# Side-chain replacements in a minibinder against a ferredoxin

Target, a 4Fe-4S ferredoxin from Desulforapulum autotrophicum: MQERRKLPTGVRGGGRSVNTMQKKLEIDLSECVLCDICVELCPHVFRKNDANYIELVESDSYPEEDINDIIRSCRGHCIEWIEET

Starting binder, 93 residues: SRYAAALLIRLAFKRIAEMVAEGASSGEIIRRANTIAILIVRFLREEARDNGRELDKREVREILQANLAKVQSPVTRRHGRLFVRFMNAQLNQ

Folding the sequences together gives this model.
Amino acid sequence: MQERRKLPTGVRGGGRSVNTMQKKLEIDLSECVLCDICVELCPHVFRKNDANYIELVESDSYPEEDINDIIRSCRGHCIEWIEET
Amino acid sequence: SRYAAALLIRLAFKRIAEMVAEGASSGEIIRRANTIAILIVRFLREEARDNGRELDKREVREILQANLAKVQSPVTRRHGRLFVRFMNAQLNQ
């Protein structure tokens, strides 16, 4: 199992998966094309910060199926689940 | 692509239902729905162009109607119909 994927320049998100194989959501900001789709469709998960980049909203749980749909549609492929051991 | 349209439009209807459930004002829901329509159609056009194609408007409209048909709440359905109007306006540009 992948434990963690290294991100060269991205901001590591703080979201966490609750009881779903110990995984968390991460964003590689260097690949973001700023289309705003994720912010508009899932504002409880994604917000735009004052530097005009996407970051995770702190939450007790994340809607995995909606996030998977966002991941599949993300043009920069910026968002992924990272498994933790 | 049809796949991207299906994913994004499904999420848009979920977001509208969410805003209704959260008690957002009609004006706020209208503004968000219009913004969402602009972003989705822009995305789909750019995706089609990058693949050397024109956006298939009939396919997008079919997906819109399929999602609208699933909406049970009268309030949410009314906003869903408005979202479809915003999408059609963007598709017709």

The site on the target combines hydrophobic I37, L41, P43 and I70 with acidic D36, E40, E65, D66 and D69. H44 lies on one side, and R72, S73 and R75 on the other. The binder meets this surface with helices 1 and 2. All structures and binding outcomes here come from computed models of the interface, and none is measured. Each trial is built on and compared with the current lead, initially the starting binder.

## The hydrophobic patch and its charged border

Trial 1 makes the replacements L8I and A12Q in helix 1, where L8 rests against the target's I37 and S73 and A12 only grazes L41. Predicted affinity falls sharply, and the model cannot place the binder reliably. A β-branched isoleucine may fit poorly, or a larger, polar glutamine may crowd L41; the pair does not separate these explanations.

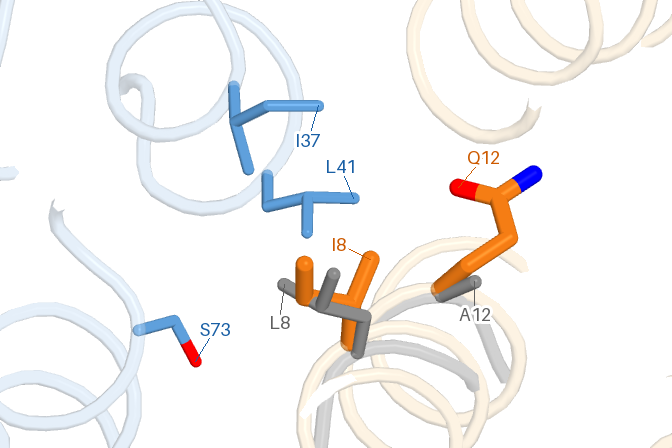
L8I and A12Q near the target's I37, L41 and S73, with old side chains in gray, new ones in orange and target residues in blue. Only one of the repeated predictions is pictured each time, with dashes for its possible hydrogen bonds; the text counts only contacts that most of the models share.

Trial 2 tests K14E alone, replacing a lysine that lies against the target's D66 and forms a salt bridge with it. The variant scores far below the current lead and has no dependable docked structure. Charge reversal probably turns attraction into repulsion.

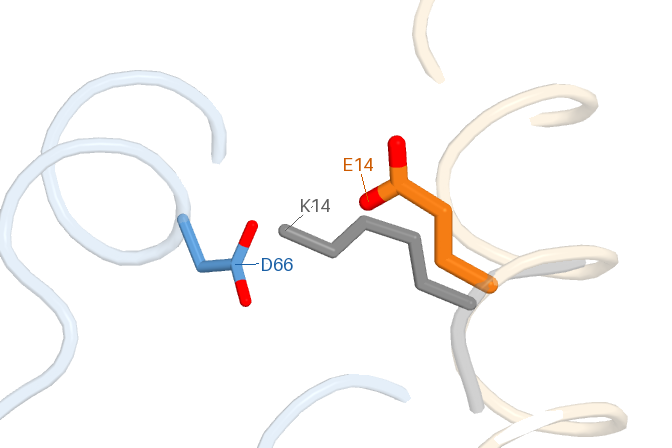
K14E beside the target's D66.

Trial 3 combines I36V and L39N in helix 2. I36 touches the target's L41, while L39 lies across D36 and E40. The predicted effect is strongly negative, and the binding geometry becomes uncertain. Both replacements remove nonpolar surface, which may loosen this helix's fit.

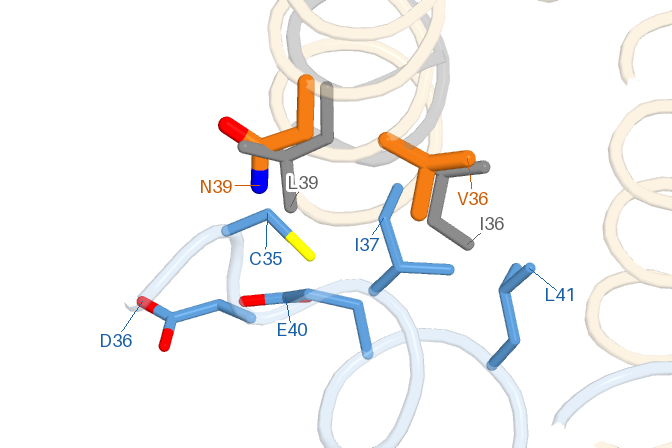
L39N and I36V with the target's C35, D36, I37, E40 and L41.

In trial 4, E22L replaces a hydrogen-bond partner of the target's H44, and R32K a salt-bridge partner of E40. The pair underperforms in silico. K32 keeps the bridge, but L22 makes no lasting contact. The lost hydrogen bond is a plausible cause, although lysine may also be a poorer substitute for arginine.

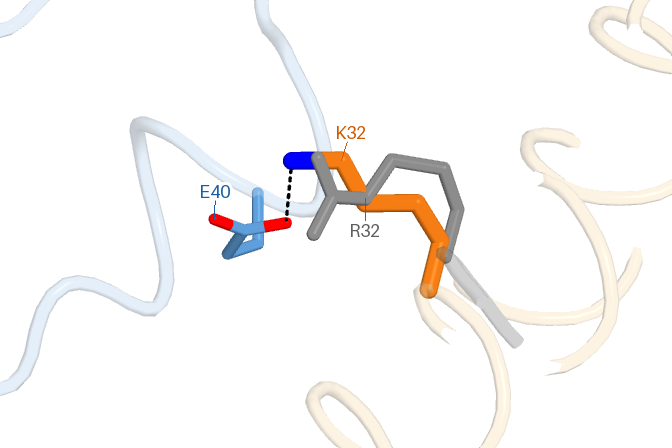
R32K beside the target's E40.

Trial 5 pairs Y3M with L8G. Y3 leans on and hydrogen-bonds to the target's R72, and L8 covers I37 and S73. This design ranks much worse. M3 has no stable partner and G8 merely brushes L41, though the binder's L39 now reaches I37. Glycine probably leaves a cavity and weakens the helix, and losing the tyrosine may add to the cost.

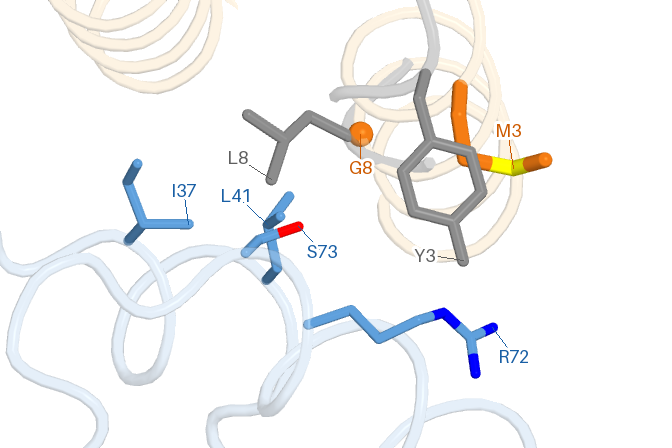
L8G and Y3M with the target's I37, L41, R72 and S73.

## The periphery of the interface

Trial 6 introduces A4H at a helix 1 position with no consistent target contact. Predicted affinity rises, and the variant becomes the current lead. H4 hydrogen-bonds to the backbone of the target's R72 and rests against S73. Histidine apparently spans a gap that alanine cannot, outweighing the loss of the binder's Y3 hydrogen bond to R72.

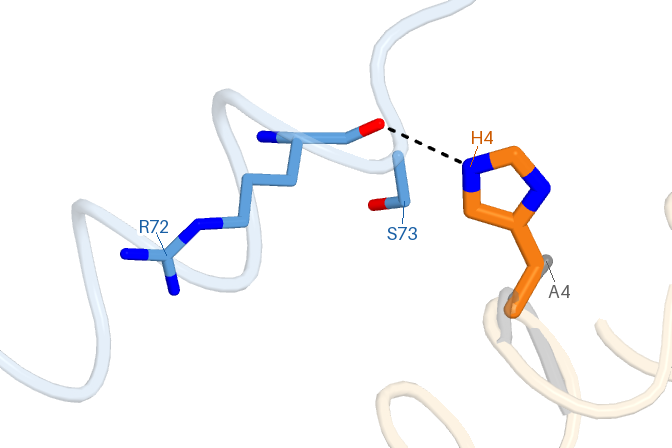
A4H near the target's R72 and S73.

Trial 7 applies R15L and D50A. R15 lies against the target's P43, and D50 forms a salt bridge with R75. The variant underperforms heavily in silico, with no trustworthy placement on the target. Removing charged side chains from opposite ends of the interface may release both edges, but their separate costs are unknown.

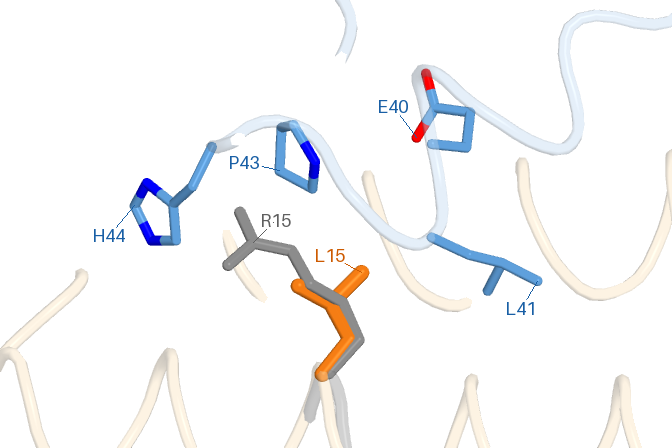
R15L, laid onto the earlier design's pose, with the target's E40, L41, P43 and H44.

Trial 8 joins E18Q and F43Y. E18 touches and hydrogen-bonds to the target's H44, while F43 contacts I37, S73 and R75. The result scores above the current lead, and both replacements are carried forward. Q18 preserves the H44 contacts. Y43 stays against S73 and R75, no longer touches I37, and gains a hydrogen bond to the S73 backbone. That bond may explain the gain, but so may removing a negative charge near an acidic target.

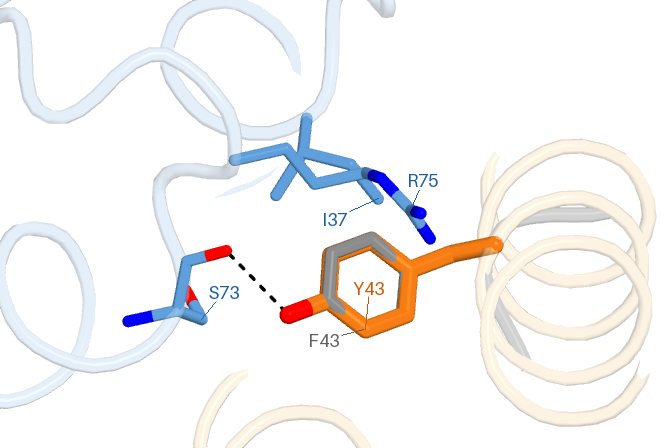
F43Y with the target's I37, S73 and R75.

Trial 9, E54P, alters a binder loop residue that has no regular contact with the target. Predicted affinity is essentially unchanged, so the current lead stands. P54 also stays off the interface, and the loop seems to tolerate its rigidity.

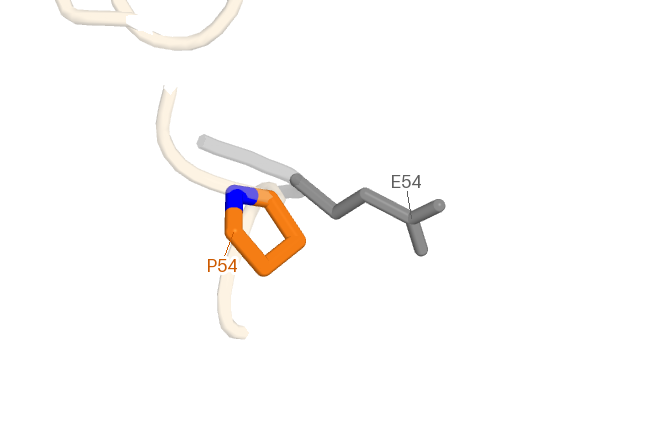
E54P, with no target residue close enough to be drawn.

## Contacts along the target's helices and adjoining loops

Trial 10 combines L11Y and E22R. L11 sits among the target's L41, D66, D69 and I70, and E22 hydrogen-bonds to H44. The design ranks far worse. Y11 forms hydrogen bonds to D66 and D69 but loses I70, and the binder's R15 gains one to the E40 backbone. Meanwhile, neither R22 nor Q18 holds H44, and L8 leaves S73. The new bonds apparently cannot offset the disturbed fit.

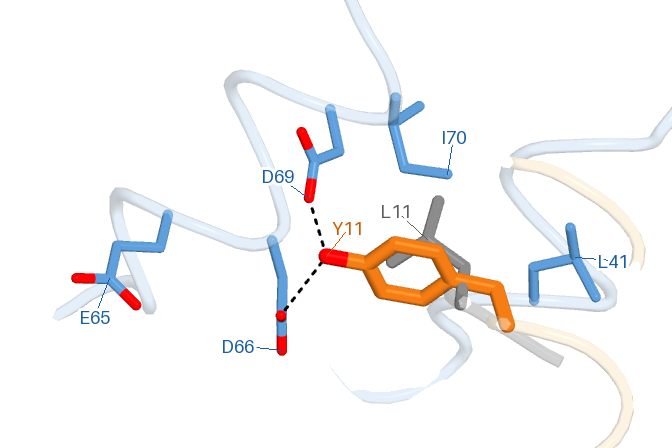
L11Y with the target's L41, E65, D66, D69 and I70.

Trial 11 makes L7A and R81E. L7 touches the target's D69 and R72, whereas R81, in helix 4, has no persistent target contact. The variant outperforms the current lead in silico and takes its place. A7 touches only D69, and E81 remains off the interface. Elsewhere in the binder, R10 gains a salt bridge to D66, K14 settles against D66 and Y43 reaches I37, while L8 loses S73 and L11 loses D69. The smaller alanine may let helix 1 reseat, though an indirect effect of R81E cannot be excluded.

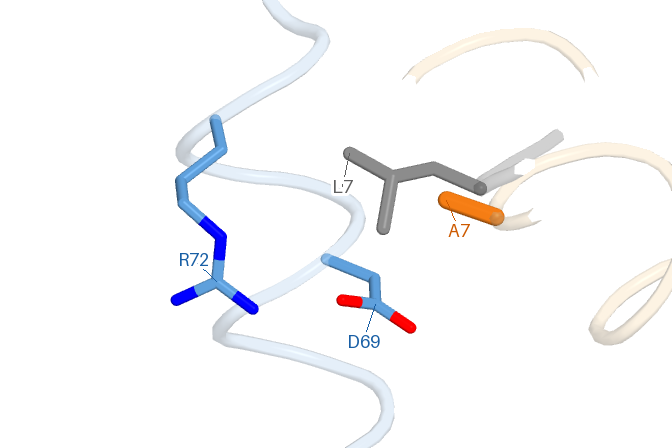
L7A beside the target's D69 and R72.

Trial 12 tests E46M, at a residue that by now only skims the target's R75. The predicted effect is neutral, and the replacement is not kept. M46 lies more fully against R75, but this added contact seems to bring no net benefit.

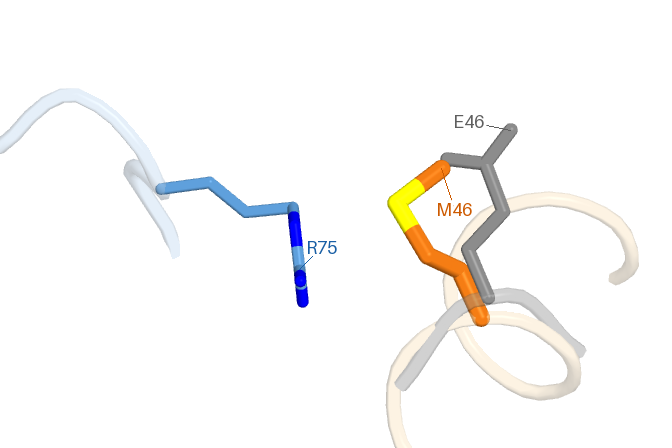
E46M beside the target's R75.

Trial 13 tests L11Y alone, with the leucine now contacting the target's L41, D66 and I70. Predicted affinity falls steeply. Y11 retains these neighbours and adds C42, and the binder's L8 regains S73. However, R10 loses its bridge to D66, and K14 no longer rests against that aspartate. The ring is probably too bulky here, which would also help explain trial 10.

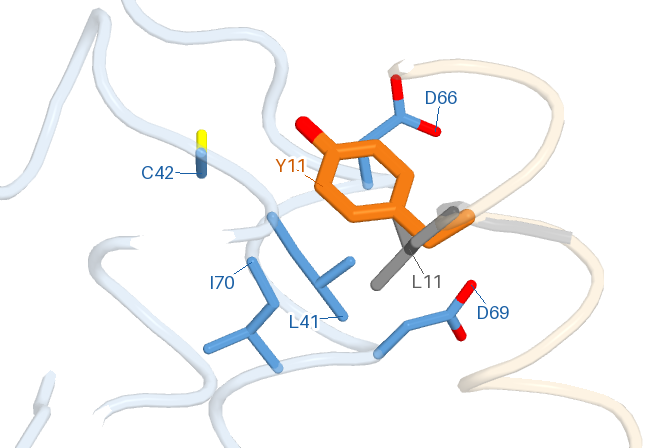
L11Y with the target's L41, C42, D66, D69 and I70.

Trial 14 pairs Y3R with Y43L. In the current lead, Y3 lies against the target's R72 and hydrogen-bonds to it and to D69. Y43 contacts I37, S73 and R75 and bonds to the S73 backbone. The variant scores below the current lead. R3 brings a positive charge close to R72, L43 scarcely reaches I37 and S73, and H4 loses its contact with S73. Repulsion and lost hydrogen bonds likely outweigh new contacts from the binder's L39 to I37 and E46 to R75.

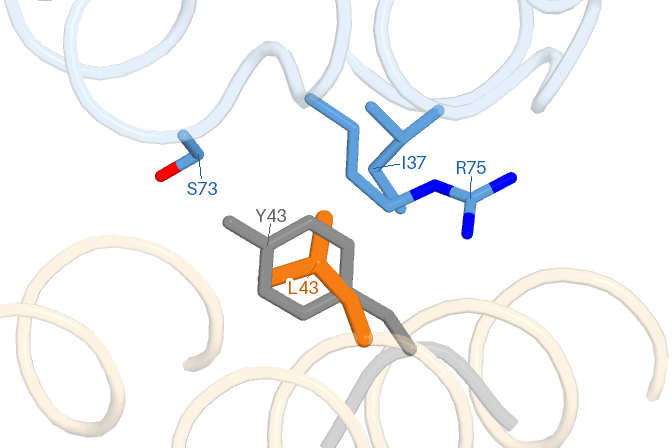
Y43L with the target's I37, S73 and R75.

Trial 15 applies H4A and K14R. H4 engages the target's R72 backbone and S73, and K14 pairs with D66. The predicted effect is negative. R14 keeps the salt bridge, but A4 has no steady partner; the binder's R10 also loses its D66 bridge, while L11 regains D69. Trial 6 points to the missing histidine as a cause, though R14 may also compete with R10.

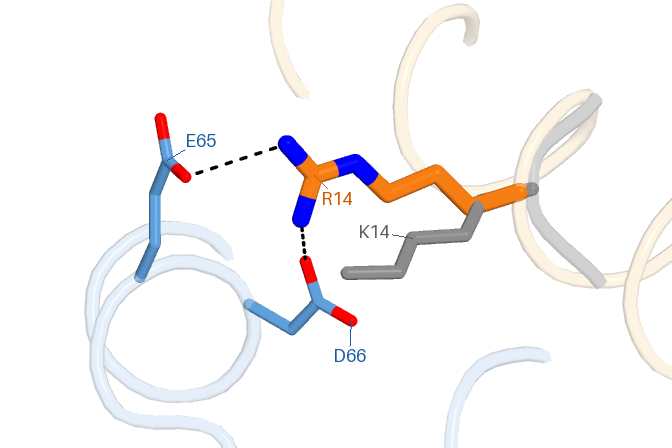
K14R near the target's E65 and D66.

Trial 16 combines R10K and Y43L. R10 touches the target's E65 and bridges D66 and D69, while Y43 spans I37, S73 and R75. The pair ranks worse. K10 bridges E65 and D69 instead, and L43 touches only R75. The binder's L8, L11 and L39 gain contacts, but Y3 loses R72 and H4 loses S73. Both Y43L variants lack the bond to the S73 backbone, suggesting that it helps, although neither isolates the replacement.

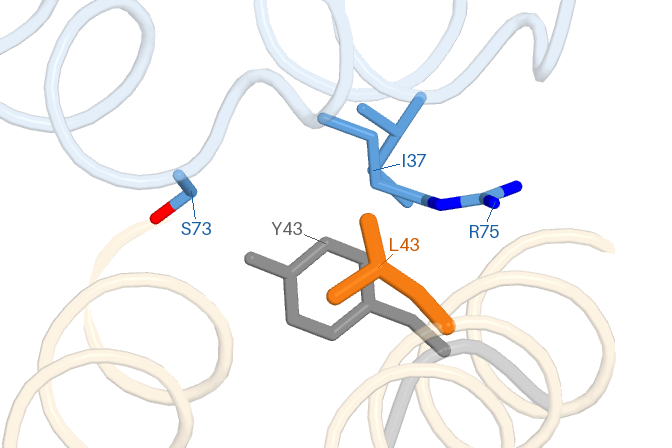
Y43L with the target's I37, S73 and R75.

## What the target favors

The best design overall comes from trial 11 and carries A4H, L7A, E18Q, F43Y and R81E. It ranks far better than the starting binder, with a confidently predicted interface.

Final binder: SRYHAAALIRLAFKRIAQMVAEGASSGEIIRRANTIAILIVRYLREEARDNGRELDKREVREILQANLAKVQSPVTRRHGELFVRFMNAQLNQ

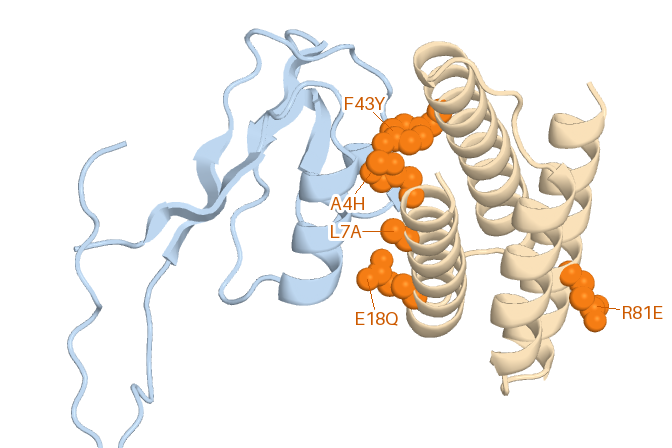
The final complex, with the target in pale blue, the binder in pale orange and side chains that differ from the start as orange spheres.

The predictions favor an aliphatic centre, with the binder's L8, L11 and I36 around the target's L41 and its L39 across D36 and E40. Around this centre, they favor positive charges at binder positions 10, 14 and 32, facing the target's D66, D69 and E40. At the edges, they favor side chains that both fill space and form hydrogen bonds: the binder's Y3, H4 and Y43 toward R72 and S73, and Q18 and E22 toward H44. The best design also keeps R15 against the target's P43 and D50 paired with R75, and has a small residue at position 7.

The clearest replacements to avoid, each tested alone, are glutamate at binder position 14 and tyrosine at 11. Paired trials also argue, less directly, against shrinking or adding polarity to the hydrophobic centre, placing a positive charge beside the target's R72, and giving up the binder's Y43 or its contacts with H44.